Side-chain changes in a minibinder against a SnoaL-like protein

The target is a SnoaL-like domain-containing protein from Actinoplanes.

Target sequence: MDVVDFWVRSWTSDDLAAARRVLSPHVEVEWNLDAPVDDEELLQVLHRIAVFADHVALTARTDALDGAALIYDLTAPFGSARLAEFLAVEDEKIVEIRHVYDVTAIDRYFPGLYAN

Starting binder: SKYEGMTKEELDAEIEHYFDKLIEVNQEIASLKKSGDPELKEELKEAKEEREYVLEELEELFIERKKL

In silico complex, binder last:
Amino acid sequence: MDVVDFWVRSWTSDDLAAARRVLSPHVEVEWNLDAPVDDEELLQVLHRIAVFADHVALTARTDALDGAALIYDLTAPFGSARLAEFLAVEDEKIVEIRHVYDVTAIDRYFPGLYAN
Amino acid sequence: SKYEGMTKEELDAEIEHYFDKLIEVNQEIASLKKSGDPELKEELKEAKEEREYVLEELEELFIERKKL
């Protein structure tokens, strides 16, 4: 199981201890055009996705030399949202995570998820 | 959980209630950040703590809702 696949399976099943094991201690995290955040804030966001969503579906994965781009469809009781996740990997650790999401859908169906 | 035993309709009503509270506290936080007033730093901290409380309540509600 490669690092990306392990990451996806771990956080989407709300196994944050497992997910943390493949994060660099200095992982750089950001979403949309917001200021960077730390890994604790990222893991809190992922936990809330796993709790609020009825289903998280990985609908696309495109590999690059040292990373991947992933598309997830998040289905919640009141509506759905799409999340793009971009990963950079070095030495079997994720060193960069970027999320791009539809603000209108997230604010409506997953309020407070990416709040700063 | 204090939400154990609620019907789906009761849980959805509580979820809607906490969504409304979340909107209000996020508007307060945005206003406090926009002012940039360092004398309001404690108020901003308290508003962010209230937001975390609301999010924790929502987590419990969604967990109970998933059981139904």

All structures and binding effects described here are predicted by computer, and none has been measured.

What does L55->R/E59->K do in the binder's second helix? It underperforms the starting design in silico, so the start remains the reference, the best design so far. Originally, L55 rests against target R48 and G112, while E59 forms a salt bridge with R48 and hydrogen bonds to target Q44 and H47. The variant has no reliable pose, but placing positive charges beside an arginine is a plausible problem.

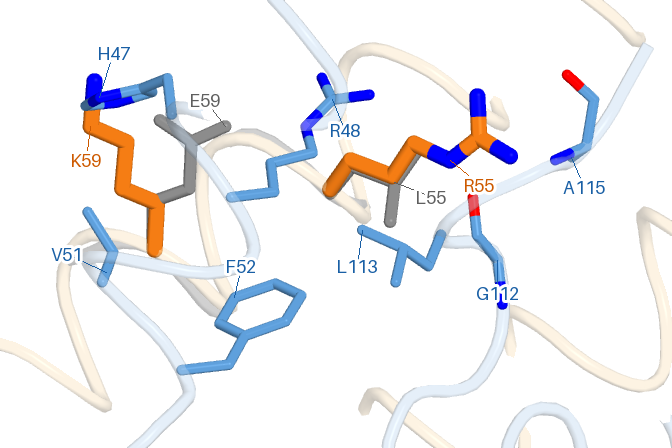
L55->R/E59->K overlaid on the earlier pose near target H47, R48 and F52, with old side chains gray, new ones orange and target residues blue. Throughout, dashed lines are the polar contacts of just the one model drawn; the text follows the consensus of the predictions, so the two can differ.

How about L55->R/E59->M? This too is expected to be a weaker binder, and its placement is uncertain. Methionine is neutral but cannot replace the salt bridge to target R48. The shared arginine at binder position 55 is a suspect, though neither round isolates it.

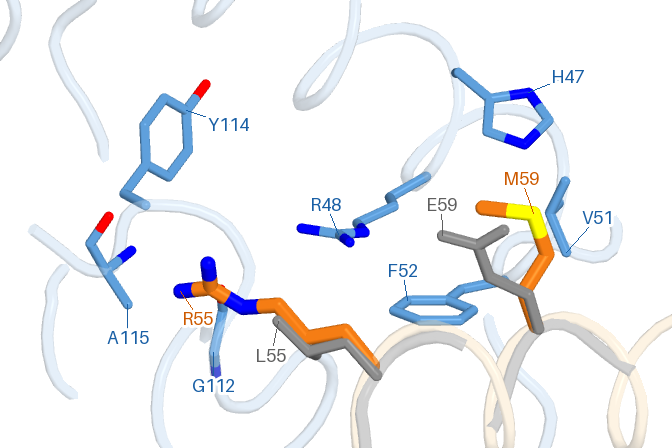
L55->R/E59->M overlaid on the earlier pose near target R48, V51 and F52.

What happens with F19->R/E59->V, one replacement in each helix? The pair outperforms the reference by a wide margin in silico and is carried forward. V59 gives up glutamate's polar bonds and packs against target H47, V51 and F52, and binder L55 now reaches F52 too. R19 only grazes target F78, where phenylalanine lay against both F78 and P111. A compact nonpolar side chain may suit the V51 and F52 patch, but the two replacements share the credit.

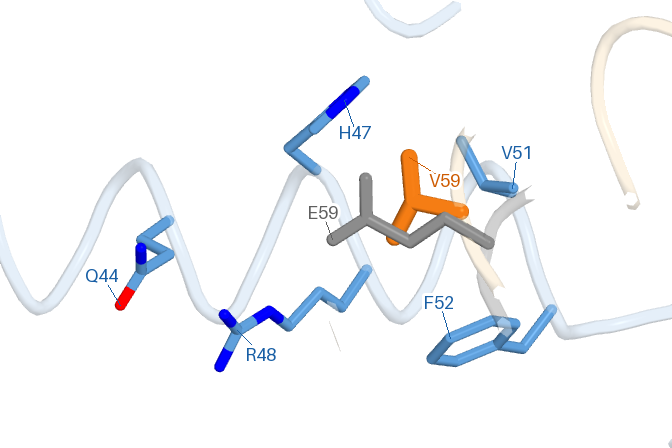
E59->V with target H47, R48, V51 and F52.

Where does K33->W/R51->S lead? To a much weaker predicted binder. In the reference, binder K33 hydrogen bonds to the backbone of target N116, and binder R51 brushes G112, A115 and N116 in the same loop. Both long, positive side chains go at once, which may loosen the hold on that loop, although there is no dependable pose to confirm it.

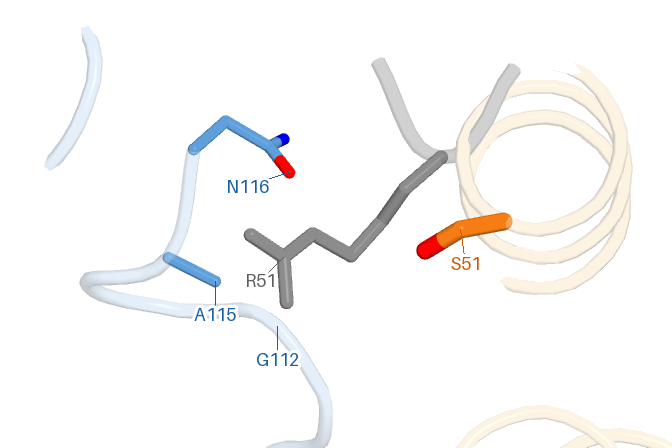
R51->S with target G112, A115 and N116.

And R51->Q/K66->R, both in the second helix? This variant underperforms badly in silico, with no settled binding geometry. Binder K66 had been donating hydrogen bonds to the backbone of target A50 and V51, at the end of a helix. Arginine keeps the charge but changes the shape, while glutamine removes the charge at binder position 51. Either could be responsible.

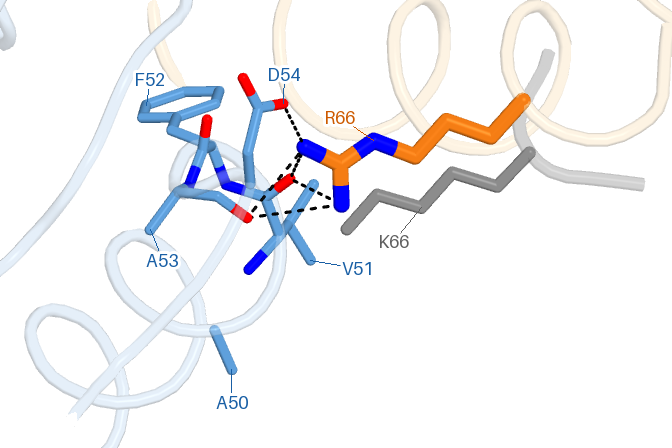
K66->R with target A50, V51 and A53.

How does K33->S/V59->W fare? It is expected to bind far more weakly, and the model cannot place it with confidence. Serine is probably too short for lysine's bond to target N116, and tryptophan may be too large for valine's place against target H47, V51 and F52.

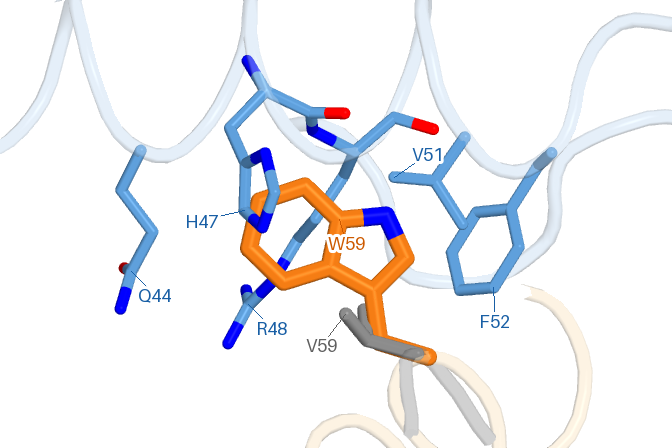
V59->W overlaid on the earlier pose near target H47, V51 and F52.

What comes of the conservative pair N26->Q/R65->K? It is expected to be a stronger binder and becomes the reference. In the first helix, N26 only skimmed target P111 and G112, whereas the longer Q26 packs against P111. Binder R51 also gains a hydrogen bond to the backbone of target A115. Position 65 has no lasting target contact before or after, so glutamine's reach is the likelier explanation, though it is not tested alone.

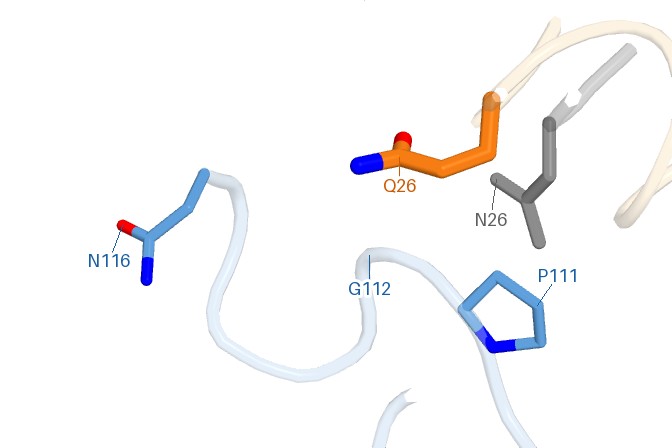
N26->Q with target P111, G112 and N116.

What about I23->F, a turn away on the first helix? It underperforms in silico. Phenylalanine does pack against target P111, which isoleucine hardly reached, and binder R19 shifts from target F78 to Y109 and F110. However, binder L22 loses P111 and binder K33 loses its bond to target N116. The ring seems to make its contact at the expense of others.

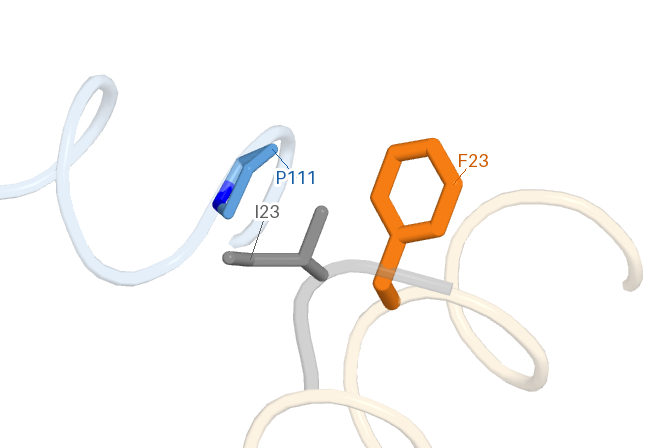
I23->F with target P111.

What does R51->W do by itself? It gives a much weaker expected binder. Arginine lay against target A115 and bonded to its backbone. Tryptophan instead touches target R48, G112, L113 and N116 and bonds to the P111 backbone. Meanwhile, the binder loses the K33 bond to target N116, the E56 salt bridge to target R48 and the I63 contact with target V51. A bulky ring here may unsettle the wider interface.

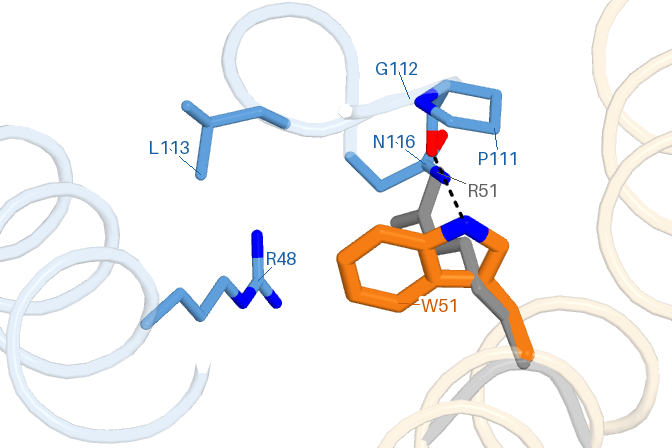
R51->W with target R48, P111, G112, L113 and N116, the old binder overlaid on the new pose.

Next, what is the effect of E56->N in the second helix? It outperforms the reference in silico and takes its place. The salt bridge to target R48 becomes a hydrogen bond, while binder E52 still pairs with that arginine. Binder V59 gains packing on R48, L58 on target F110, and R19 on target Y109 in place of F78, although R51 loses its bond to target A115. Perhaps one acid is enough for R48, and a shorter, neutral neighbor lets the helices settle better.

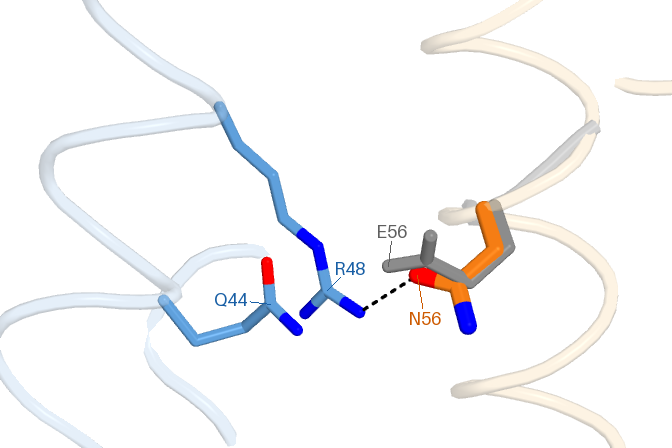
E56->N with target Q44 and R48.

How does E16->D/E52->Y compare? It underperforms heavily in silico. Binder position 16 has no persistent target contact in either form. Y52 makes only glancing contact with target Q44 and R48, so the salt bridge is gone, and the N56 bond to R48 goes with it. Binder R19 also loses the hydrogen bond it makes to the target Y109 backbone in the reference. Leaving R48 without polar partners is a likely cost.

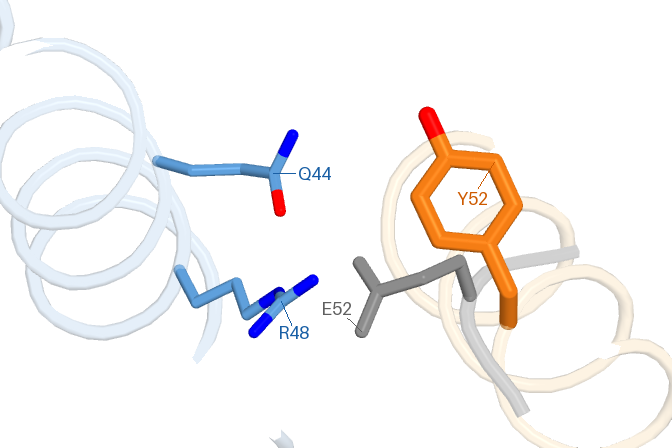
E52->Y with target Q44 and R48.

What follows from Q26->R/E52->K? The design is expected to be a far weaker binder. R26 trades packing on target P111 for a salt bridge to target D107 and a bond to the N116 backbone. K52 finds no stable partner, as might be expected for a positive charge near target R48. Binder R19 and L22 also come away from target Y109 and F110, respectively. The new salt bridge evidently does not cover the combined losses.

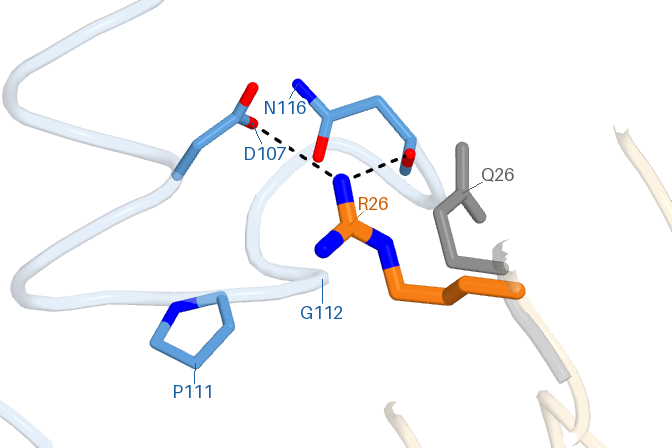
Q26->R with target D107, P111, G112 and N116.

What about R19->G/F62->M? This pair falls far below the reference in silico, and no trustworthy pose emerges. Glycine removes the side chain that engages target Y109 and tends to destabilize helices. Methionine replaces the binder ring that lies against target F52 and F110. Both losses could matter.

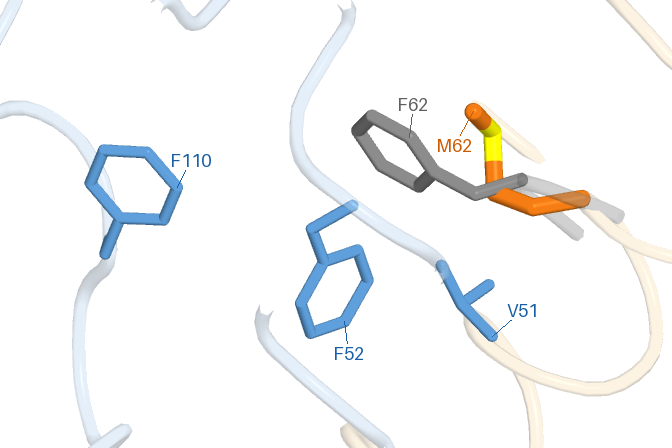
F62->M with target V51, F52 and F110.

How does E52->I/I63->E turn out? Predicted binding is much weaker. I52 leaves target R48 to pack on A115 and N116, while E63 exchanges nonpolar contact with target V51 for a hydrogen bond to H47. Binder R19 and L22 again lose target Y109 and F110. Tyrosine, lysine and isoleucine at position 52 all forfeit the salt bridge, which suggests it matters, although each comes with a second replacement.

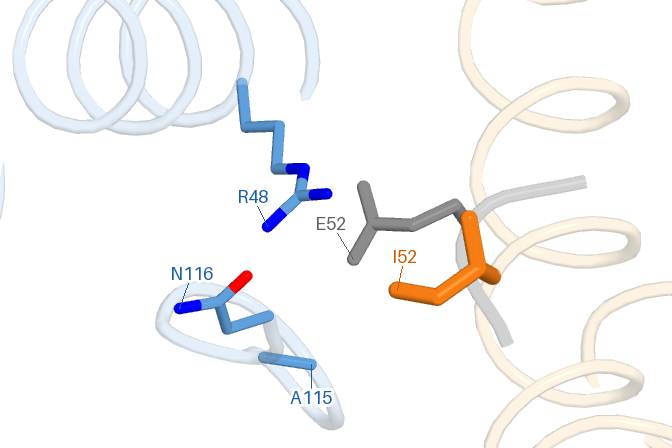
E52->I with target R48, A115 and N116.

What does R51->Y bring? It underperforms by a large margin in silico. Where arginine rested on target G112 and A115, tyrosine packs on G112 and N116 and bonds to the backbone of P111 and G112. Yet binder R19 slips from target Y109 to F78, and binder L22 loses target F110. As with tryptophan, the local gains appear to disturb contacts elsewhere.

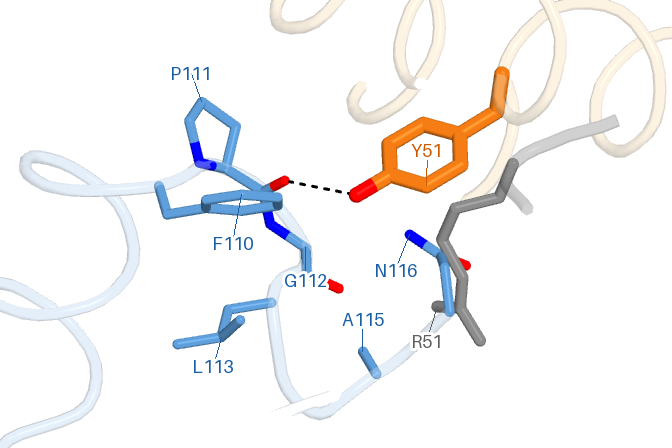
R51->Y with target P111, G112, A115 and N116.

And R19->I in the first helix? It is expected to be a much weaker binder. Arginine both packs against target Y109 and donates a hydrogen bond to its backbone, whereas isoleucine holds no consistent contact. Binder L22, Q26 and R51 also lose their packing on target F110, P111 and G112, respectively. This lone replacement suggests that R19 helps seat the binder along that whole loop.

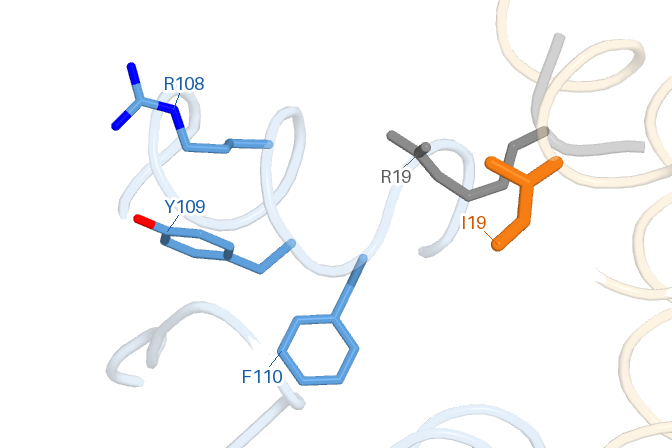
R19->I with target R108, Y109 and F110.

Where does R19->L/K66->M land? Far behind the reference in silico, with an unresolved pose. Neither new side chain can donate the hydrogen bonds that binder R19 makes to the backbone of target Y109, or binder K66 to that of target V51 and A53. Given the isoleucine result, position 19 might explain the drop alone.

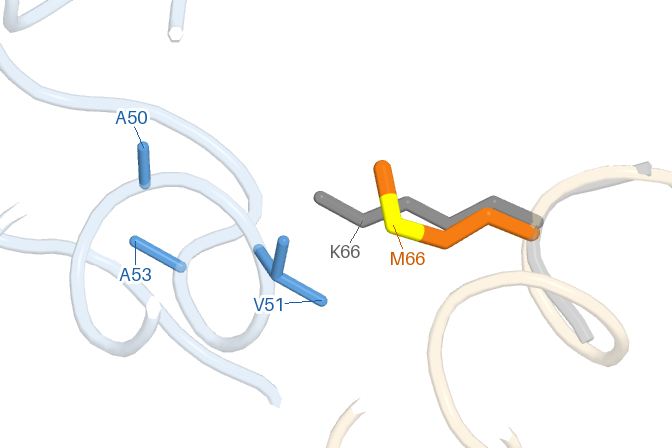
R19->L/K66->M, shown at position 66 and overlaid on the earlier pose near target A50, V51 and A53.

What does V59->I, the addition of one carbon, change? It yields a far weaker predicted binder. I59 keeps target R48, V51 and F52 but loses H47. Binder I15 and R19 pick up target F78, and binder F62 picks up P77, while R19 loses Y109 and binder R51 loses G112. The extra bulk may tilt the binder, though the local contacts alone do not explain so large a drop.

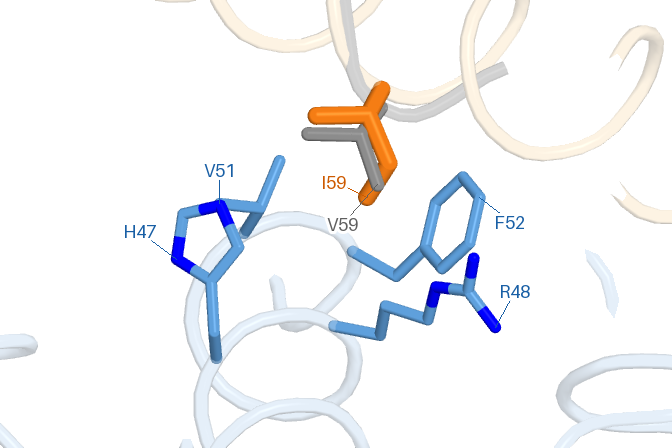
V59->I with target H47, R48, V51 and F52.

The best design overall is therefore the one from the E56->N round, carrying F19->R/N26->Q/E56->N/E59->V/R65->K. It far outperforms the start in silico, and its interface is modelled with confidence.

Final binder: SKYEGMTKEELDAEIEHYRDKLIEVQQEIASLKKSGDPELKEELKEAKEEREYVLNELVELFIEKKKL

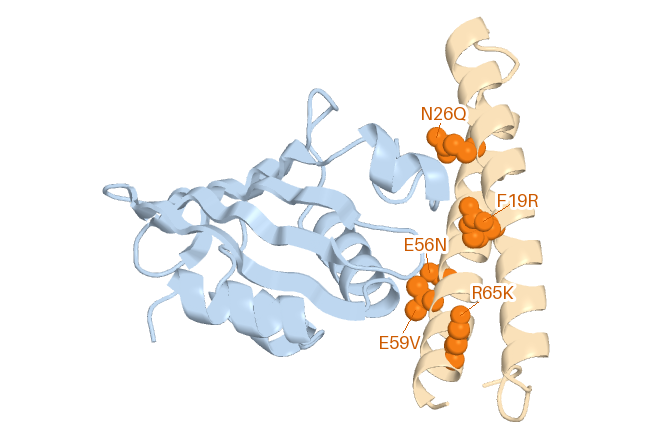
The final complex, with the target pale blue, the binder pale orange and side chains that differ from the start as orange spheres.

The predictions favor a binder that holds both the target helix from H47 to F52 and the stretch from Y109 to N116. Against the helix, they favor a compact valine at binder position 59, among nonpolar L55, L58, F62 and I63, with L58 and F62 also reaching target F110. Target R48 appears best served by an acid at binder position 52 and a neutral asparagine at 56, and binder K66 bonds to the backbone at the helix's end.

Along the other stretch, they favor arginine at binder position 19 for target Y109, moderately sized L22, I23 and Q26 around target P111, arginine at 51 against target G112 and A115, and lysine at 33 for the N116 backbone.

They disfavor rings at binder positions 23 and 51, anything tried that is larger than valine at 59, and the loss of R19. With less certainty, since those replacements came in pairs, they also disfavor new positive charges near target R48 and the removal of binder K33, E52 or K66. Here, a side chain that adds contacts of its own often costs more elsewhere.